The target was the AMP-binding enzyme C-terminal domain-containing protein from Pentapetalae.

Target sequence: MMMCGSEKEVESVLYWNPAVNEAAVVAKPDKFYGVTPCAFVCLKSAGLDCSVPSEDIMEFCKERLPHFLAPKTVVFTEALPKTSTVQKFVLREIAMSVG

Starting nanobody, numbered sequentially along the chain: QVQLVESGGGLVQAGGSLRLSCAVSGRIPSIYSAGWFRQAPGKEREFVATIRSSDGSTLYADSVKGRFTISRDTAKNMVFLQMNSLKIEDTALYYCAVPLYREINGVRILEPNDYWGQGTQVTVSS

All structures and effects on binding described here were computed rather than measured, and are at best reasonable guesses.

## Step 1: L59Q/L110F

L59Q/L110F was predicted to weaken affinity for the target. In CDR2, L59 had touched target K44 and S45, whereas glutamine reached only K44. In CDR3, F110 kept leucine's backbone hydrogen bond to target F76 and its packing against F76 and T77, adding A46, G47 and E78. Broader contact did not make a better design, though either replacement could have been responsible.

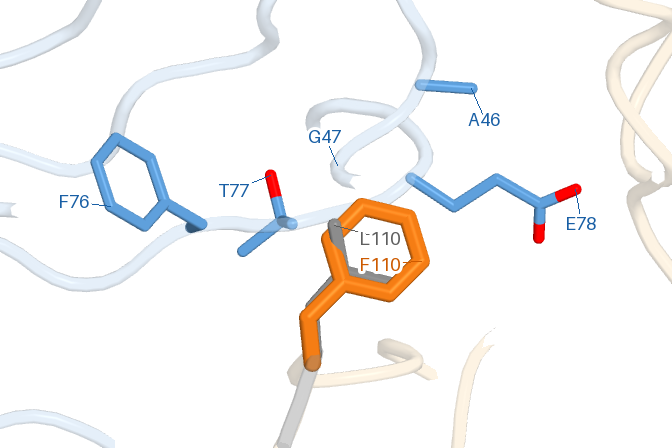
L110F beside target A46, G47 and F76 to E78, with the old side chain gray, the new one orange and target residues blue. These views use one predicted model apiece and draw its polar contacts as dashes; some don't hold up in repeat predictions, and the text doesn't count them.

## Step 2: V107S

V107S made the nanobody bind far worse in the prediction. This CDR3 valine had rested against target T77, P81 and I94, and with serine the binder could not be placed reliably. A small polar side chain probably could not cover that largely nonpolar patch.

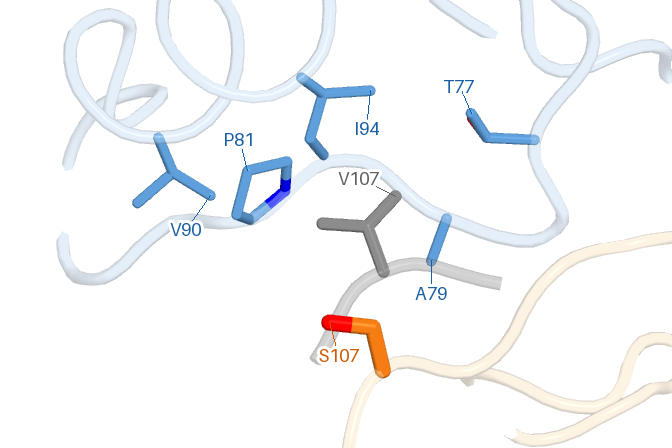
V107S laid onto the earlier pose, near target T77, P81 and I94.

## Step 3: S54R/I109V

According to the model, S54R/I109V likely diminished binding greatly. S54 in CDR2 had grazed target E78 and A79, and arginine found no lasting partner. The shorter V109 in CDR3 still met target V75, but binder S33, L110 and D114 lost contacts with target E78, T77 and L48, respectively. Neither replacement could be singled out.

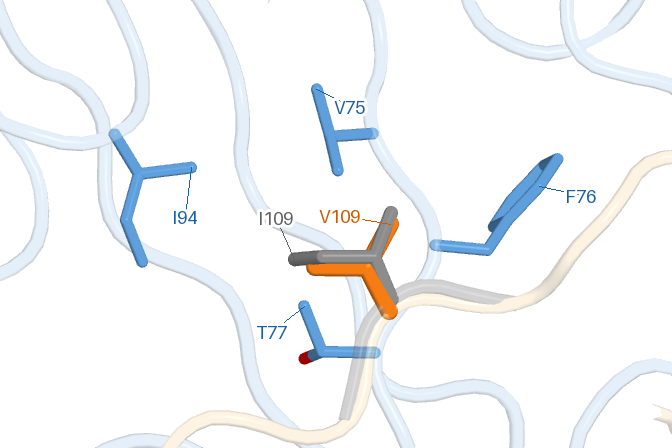
I109V near target V75, F76, T77 and I94.

## Step 4: S53R

S53R was flagged as probably binding more loosely than the parent sequence, the best design so far. Serine's hydrogen bond to target E78 became a salt bridge, while binder S33 lost its own bond to E78. Despite the matching charges, this glutamate may prefer small hydrogen bond donors here.

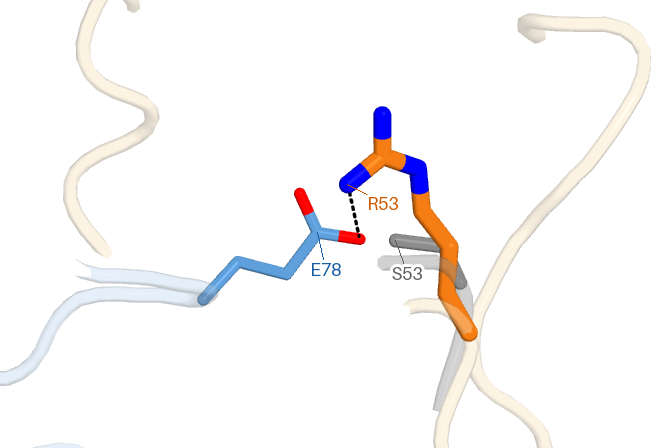
S53R beside target E78.

## Step 5: L110I

The computed outcome of L110I was a gain in binding. Like leucine, isoleucine bonded to the backbone of target F76 and lay against F76 and T77. Elsewhere, binder Y32 gained a hydrogen bond to the backbone of target A46 and contacts with L48 and E78, while binder S33, F37 and T50 each lost a contact. Isoleucine branches nearer the backbone and may have steadied this stretch without sacrificing nonpolar bulk. L110I was carried forward into the parent sequence.

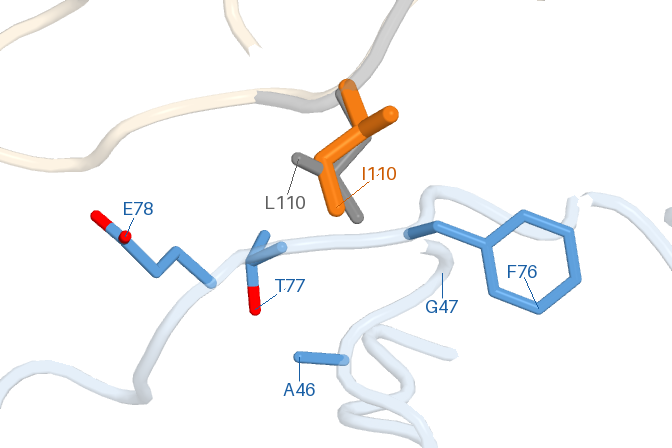
L110I among target A46, G47 and F76 to E78.

## Step 6: V107T/I110T

V107T/I110T sharply weakened predicted affinity. T107 kept target I94 but lost T77 and P81, and T110 gave up target T77 while adding a hydrogen bond to the F76 backbone. The binder also shifted. Threonine preserves branching but introduces a hydroxyl, so nonpolar character probably mattered at one or both positions.

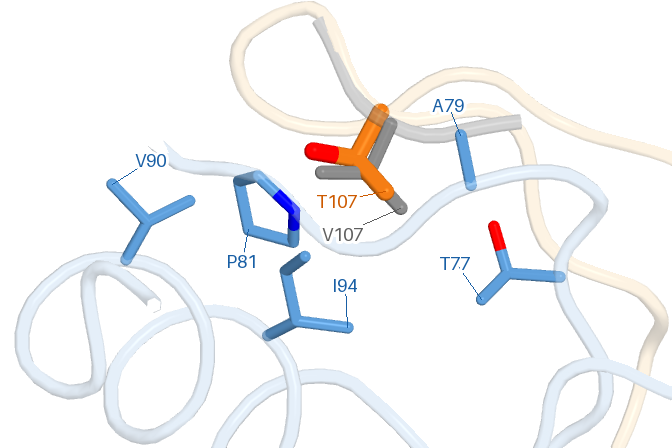
V107T near target T77, P81 and I94.

## Step 7: Y32N/R52T

Y32N/R52T made the modelled binding worse. In CDR1, N32 retained only target E78 of tyrosine's partners. In the parent sequence, binder R52 had lain against target L48 and formed a salt bridge with E78, whereas threonine touched only A46, in a shifted pose. The shorter side chains may have lacked the necessary reach.

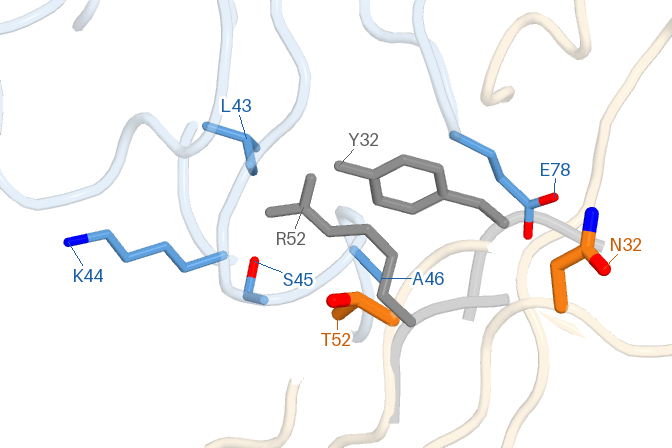
Y32N/R52T near target L43 to A46 and E78, with the old binder laid onto the new pose.

## Step 8: Y32G

The model suggested that Y32G diminished binding. Glycine lost tyrosine's hold on target A46 and L48 and only brushed E78. The binder moved, and its R45 formed a salt bridge with target D49, apparently too little compensation for a missing ring or a more flexible loop.

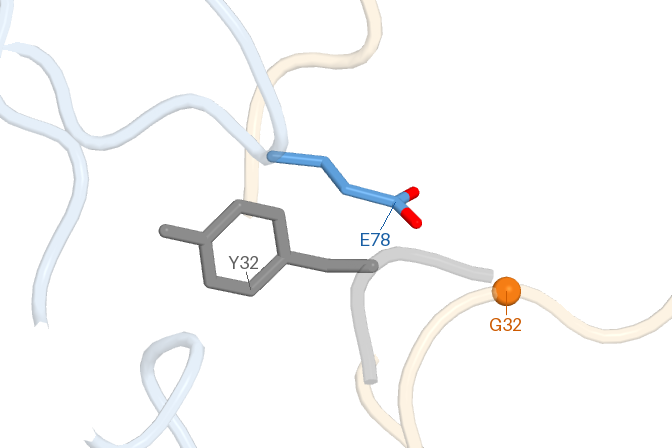
Y32G near target E78, with the old binder laid onto the new pose.

## Step 9: P99V

P99V was predicted to bind far more loosely than the parent sequence. The CDR3 proline had only skimmed target C50. Valine reached target L48, but binder Y32 lost both that leucine and A46. Proline's rigid ring may have mattered more for shaping CDR3 than for direct contact.

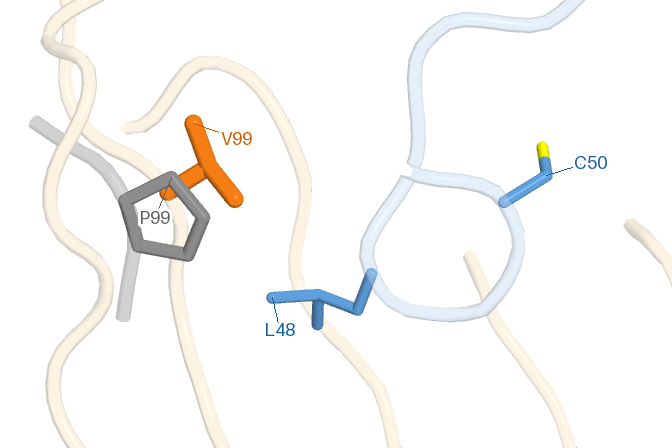
P99V near target L48 and C50.

## Step 10: S33M/I109W

The expected result of S33M/I109W was a large loss of binding. S33 in CDR1 had been at the fringe of target L48, and binder I109 had sat against target V75. With both enlarged, no dependable complex emerged. Crowding was plausible, but could not be traced to either position.

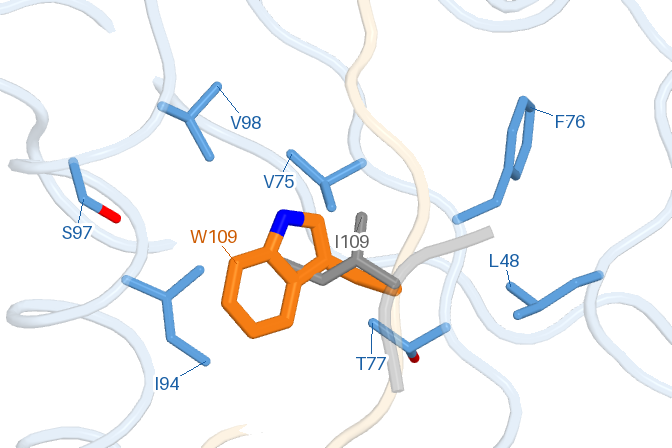
I109W near target V75, I94, S97 and V98.

## Step 11: T50Q

T50Q lowered the computed affinity. This CDR2 position traded contact with target L48 for contact with S45 and a hydrogen bond to the K44 backbone. The binder shifted and its Y32 lost target A46, L48 and E78, suggesting that accommodating the longer side chain cost more than the new bond returned.

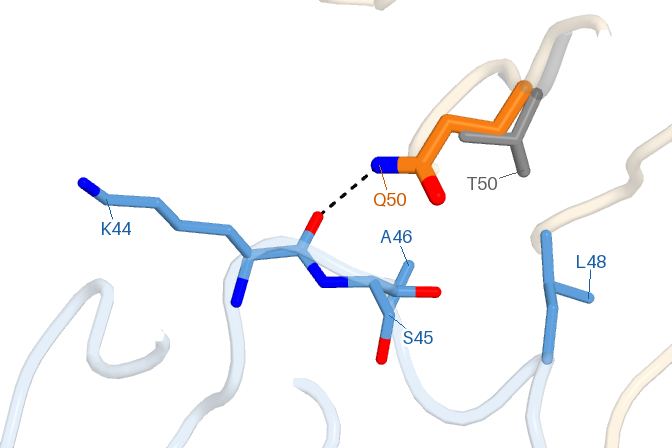
T50Q near target K44 to A46 and L48, with the old binder laid onto the new pose.

## Step 12: L59R/I109L

L59R/I109L made for a poorer predicted binder. Position 59 moved from target D49 to K44, placing arginine beside another positive charge, which may have been unfavorable. L109 kept target V75 and added I94, while binder Y32 lost its contacts. The two effects could not be separated.

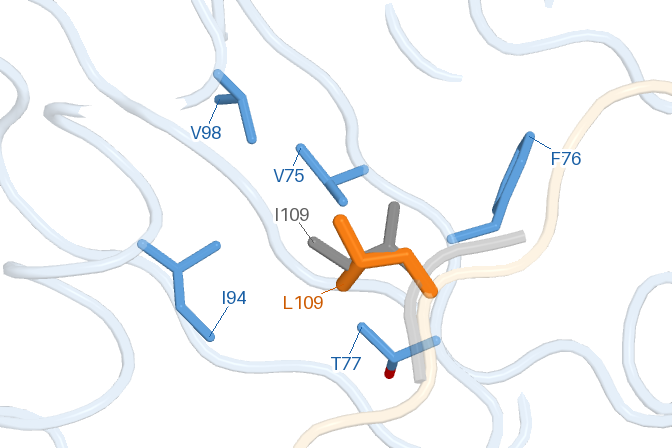
I109L near target V75, I94 and V98.

## Step 13: I110M

Going by the model, I110M likely reduced binding. Methionine preserved the backbone bond and the packing at target F76 and T77 and also reached E78, but the binder moved and its Y32 disengaged. A flexible, unbranched chain may have braced this segment less well than isoleucine.

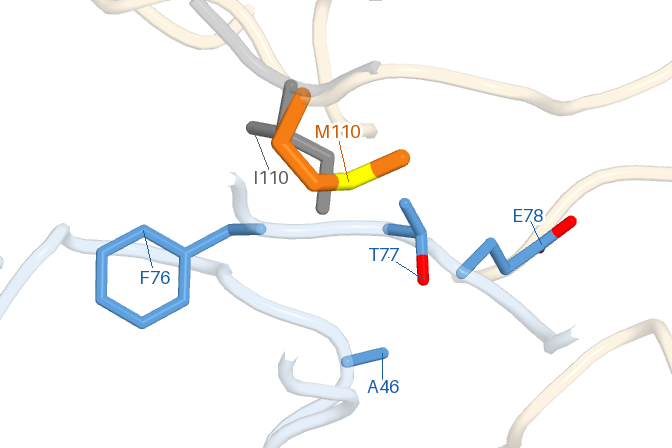
I110M beside target A46 and F76 to E78.

## Step 14: P99N/I110V

P99N/I110V was flagged as probably much looser in binding than the parent sequence. P99 had lain near target C50 and I110 against F76 and T77, but the variant had no trustworthy placement to compare. Removing proline may again have unsettled CDR3, although the smaller valine could also have contributed.

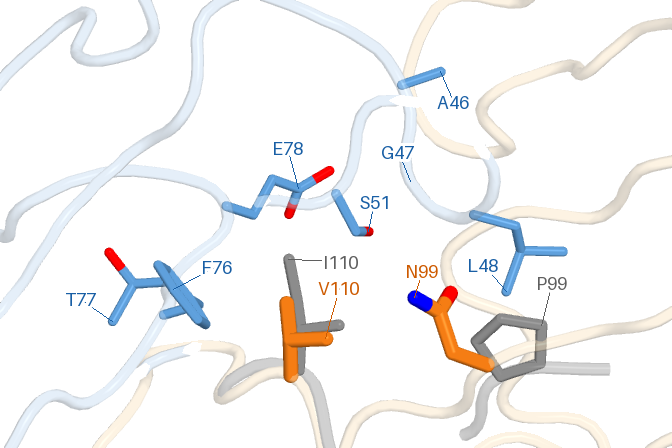
P99N/I110V near target L48, S51 and F76 to E78.

## Step 15: P29S/I31T

The predicted outcome of P29S/I31T was a gain in binding. Neither CDR1 position touched the target consistently, before or after, so direct contacts did not explain it. Binder S33, F37 and T50 regained target E78, L48 and S45, respectively, while binder Y32 let go, perhaps because the loop settled differently. Both replacements joined L110I in the parent sequence.

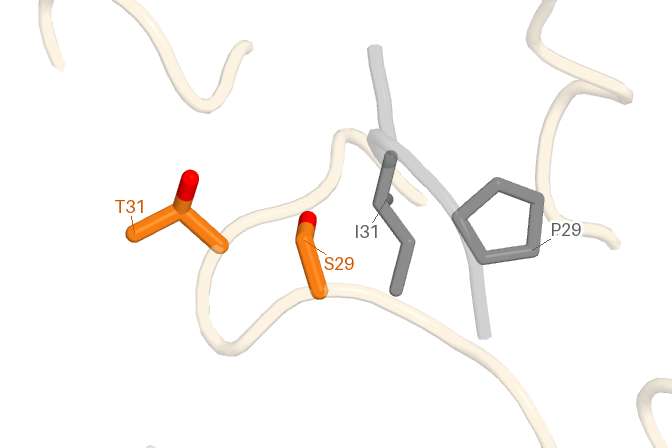
P29S/I31T with the old binder laid onto the new pose and no target residue close enough to draw.

## Step 16: S53F/A97V

S53F/A97V weakened the modelled affinity. F53 kept a backbone hydrogen bond to target E78 but lacked the hydroxyl through which serine had also bonded to it. In CDR3, V97 pressed against target L48, which alanine had hardly reached, and binder R52 lost target K44. The missing hydroxyl was a plausible cause, consistent with S53R.

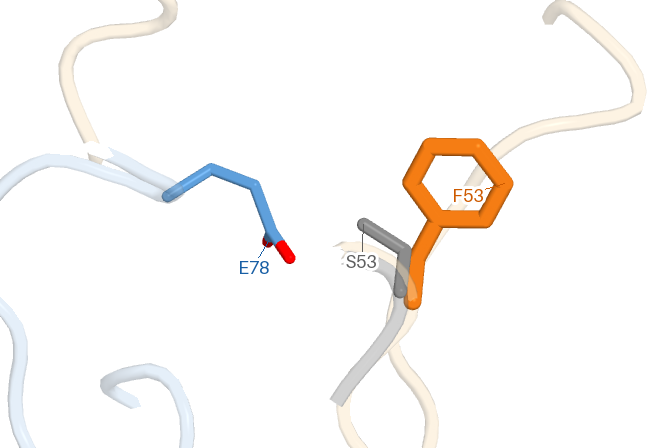
S53F beside target E78.

## Step 17: D55T/I110N

D55T/I110N made predicted binding far worse. In CDR2, T55 lost aspartate's faint contact with target N21. N110 held on to target F76 and added a hydrogen bond to the A46 backbone, but no longer lay against T77 or E78. A polar bond was probably a poor exchange for that packing, though D55T may have shared the blame.

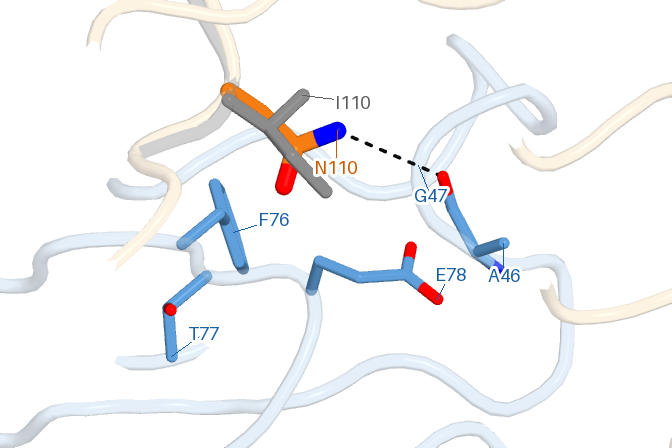
I110N among target A46, G47 and F76 to E78.

## What the target wants from a binder

The best design carried P29S/I31T/L110I and was predicted to bind better than the starting nanobody, with a confidently modelled interface.

Final sequence: QVQLVESGGGLVQAGGSLRLSCAVSGRISSTYSAGWFRQAPGKEREFVATIRSSDGSTLYADSVKGRFTISRDTAKNMVFLQMNSLKIEDTALYYCAVPLYREINGVRIIEPNDYWGQGTQVTVSS

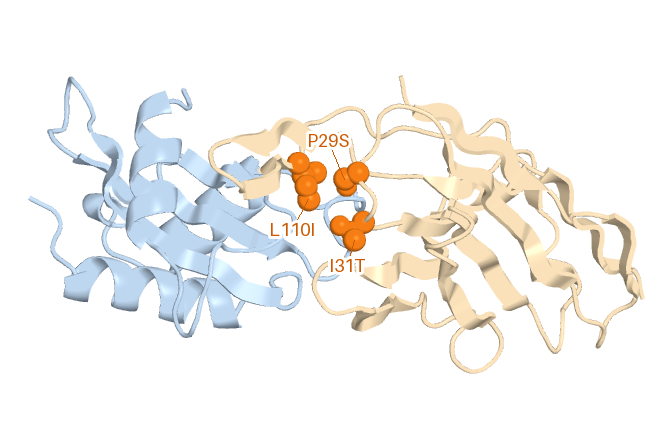
The final complex, with the target pale blue, the binder pale orange and the P29S/I31T/L110I side chains as orange spheres.

The predictions favored a CDR3 whose R108 and I110 paired backbone to backbone with target E78 and F76, supported by medium-sized nonpolar side chains. These were valine at 107 against target T77, P81 and I94, isoleucine at 109 against target V75, and isoleucine rather than leucine or methionine at 110.

Around target E78, they favored small hydrogen bond donors at binder S33 and S53, joined by Y101. The target loop from K44 to L48 was held by the long side chain of binder R52, the compact T50, the nonpolar F37, L59 and P99, and D114. Just outside the interface, the polar pair S29 and T31 suited CDR1.

The predictions argued against polar residues at binder 107 or 110, bulk at 53, glutamine at 50, glycine at 32 and the loss of proline at 99, although several of these were seen only in paired replacements. An added hydrogen bond, salt bridge or wider contact was not by itself a sign of better predicted binding.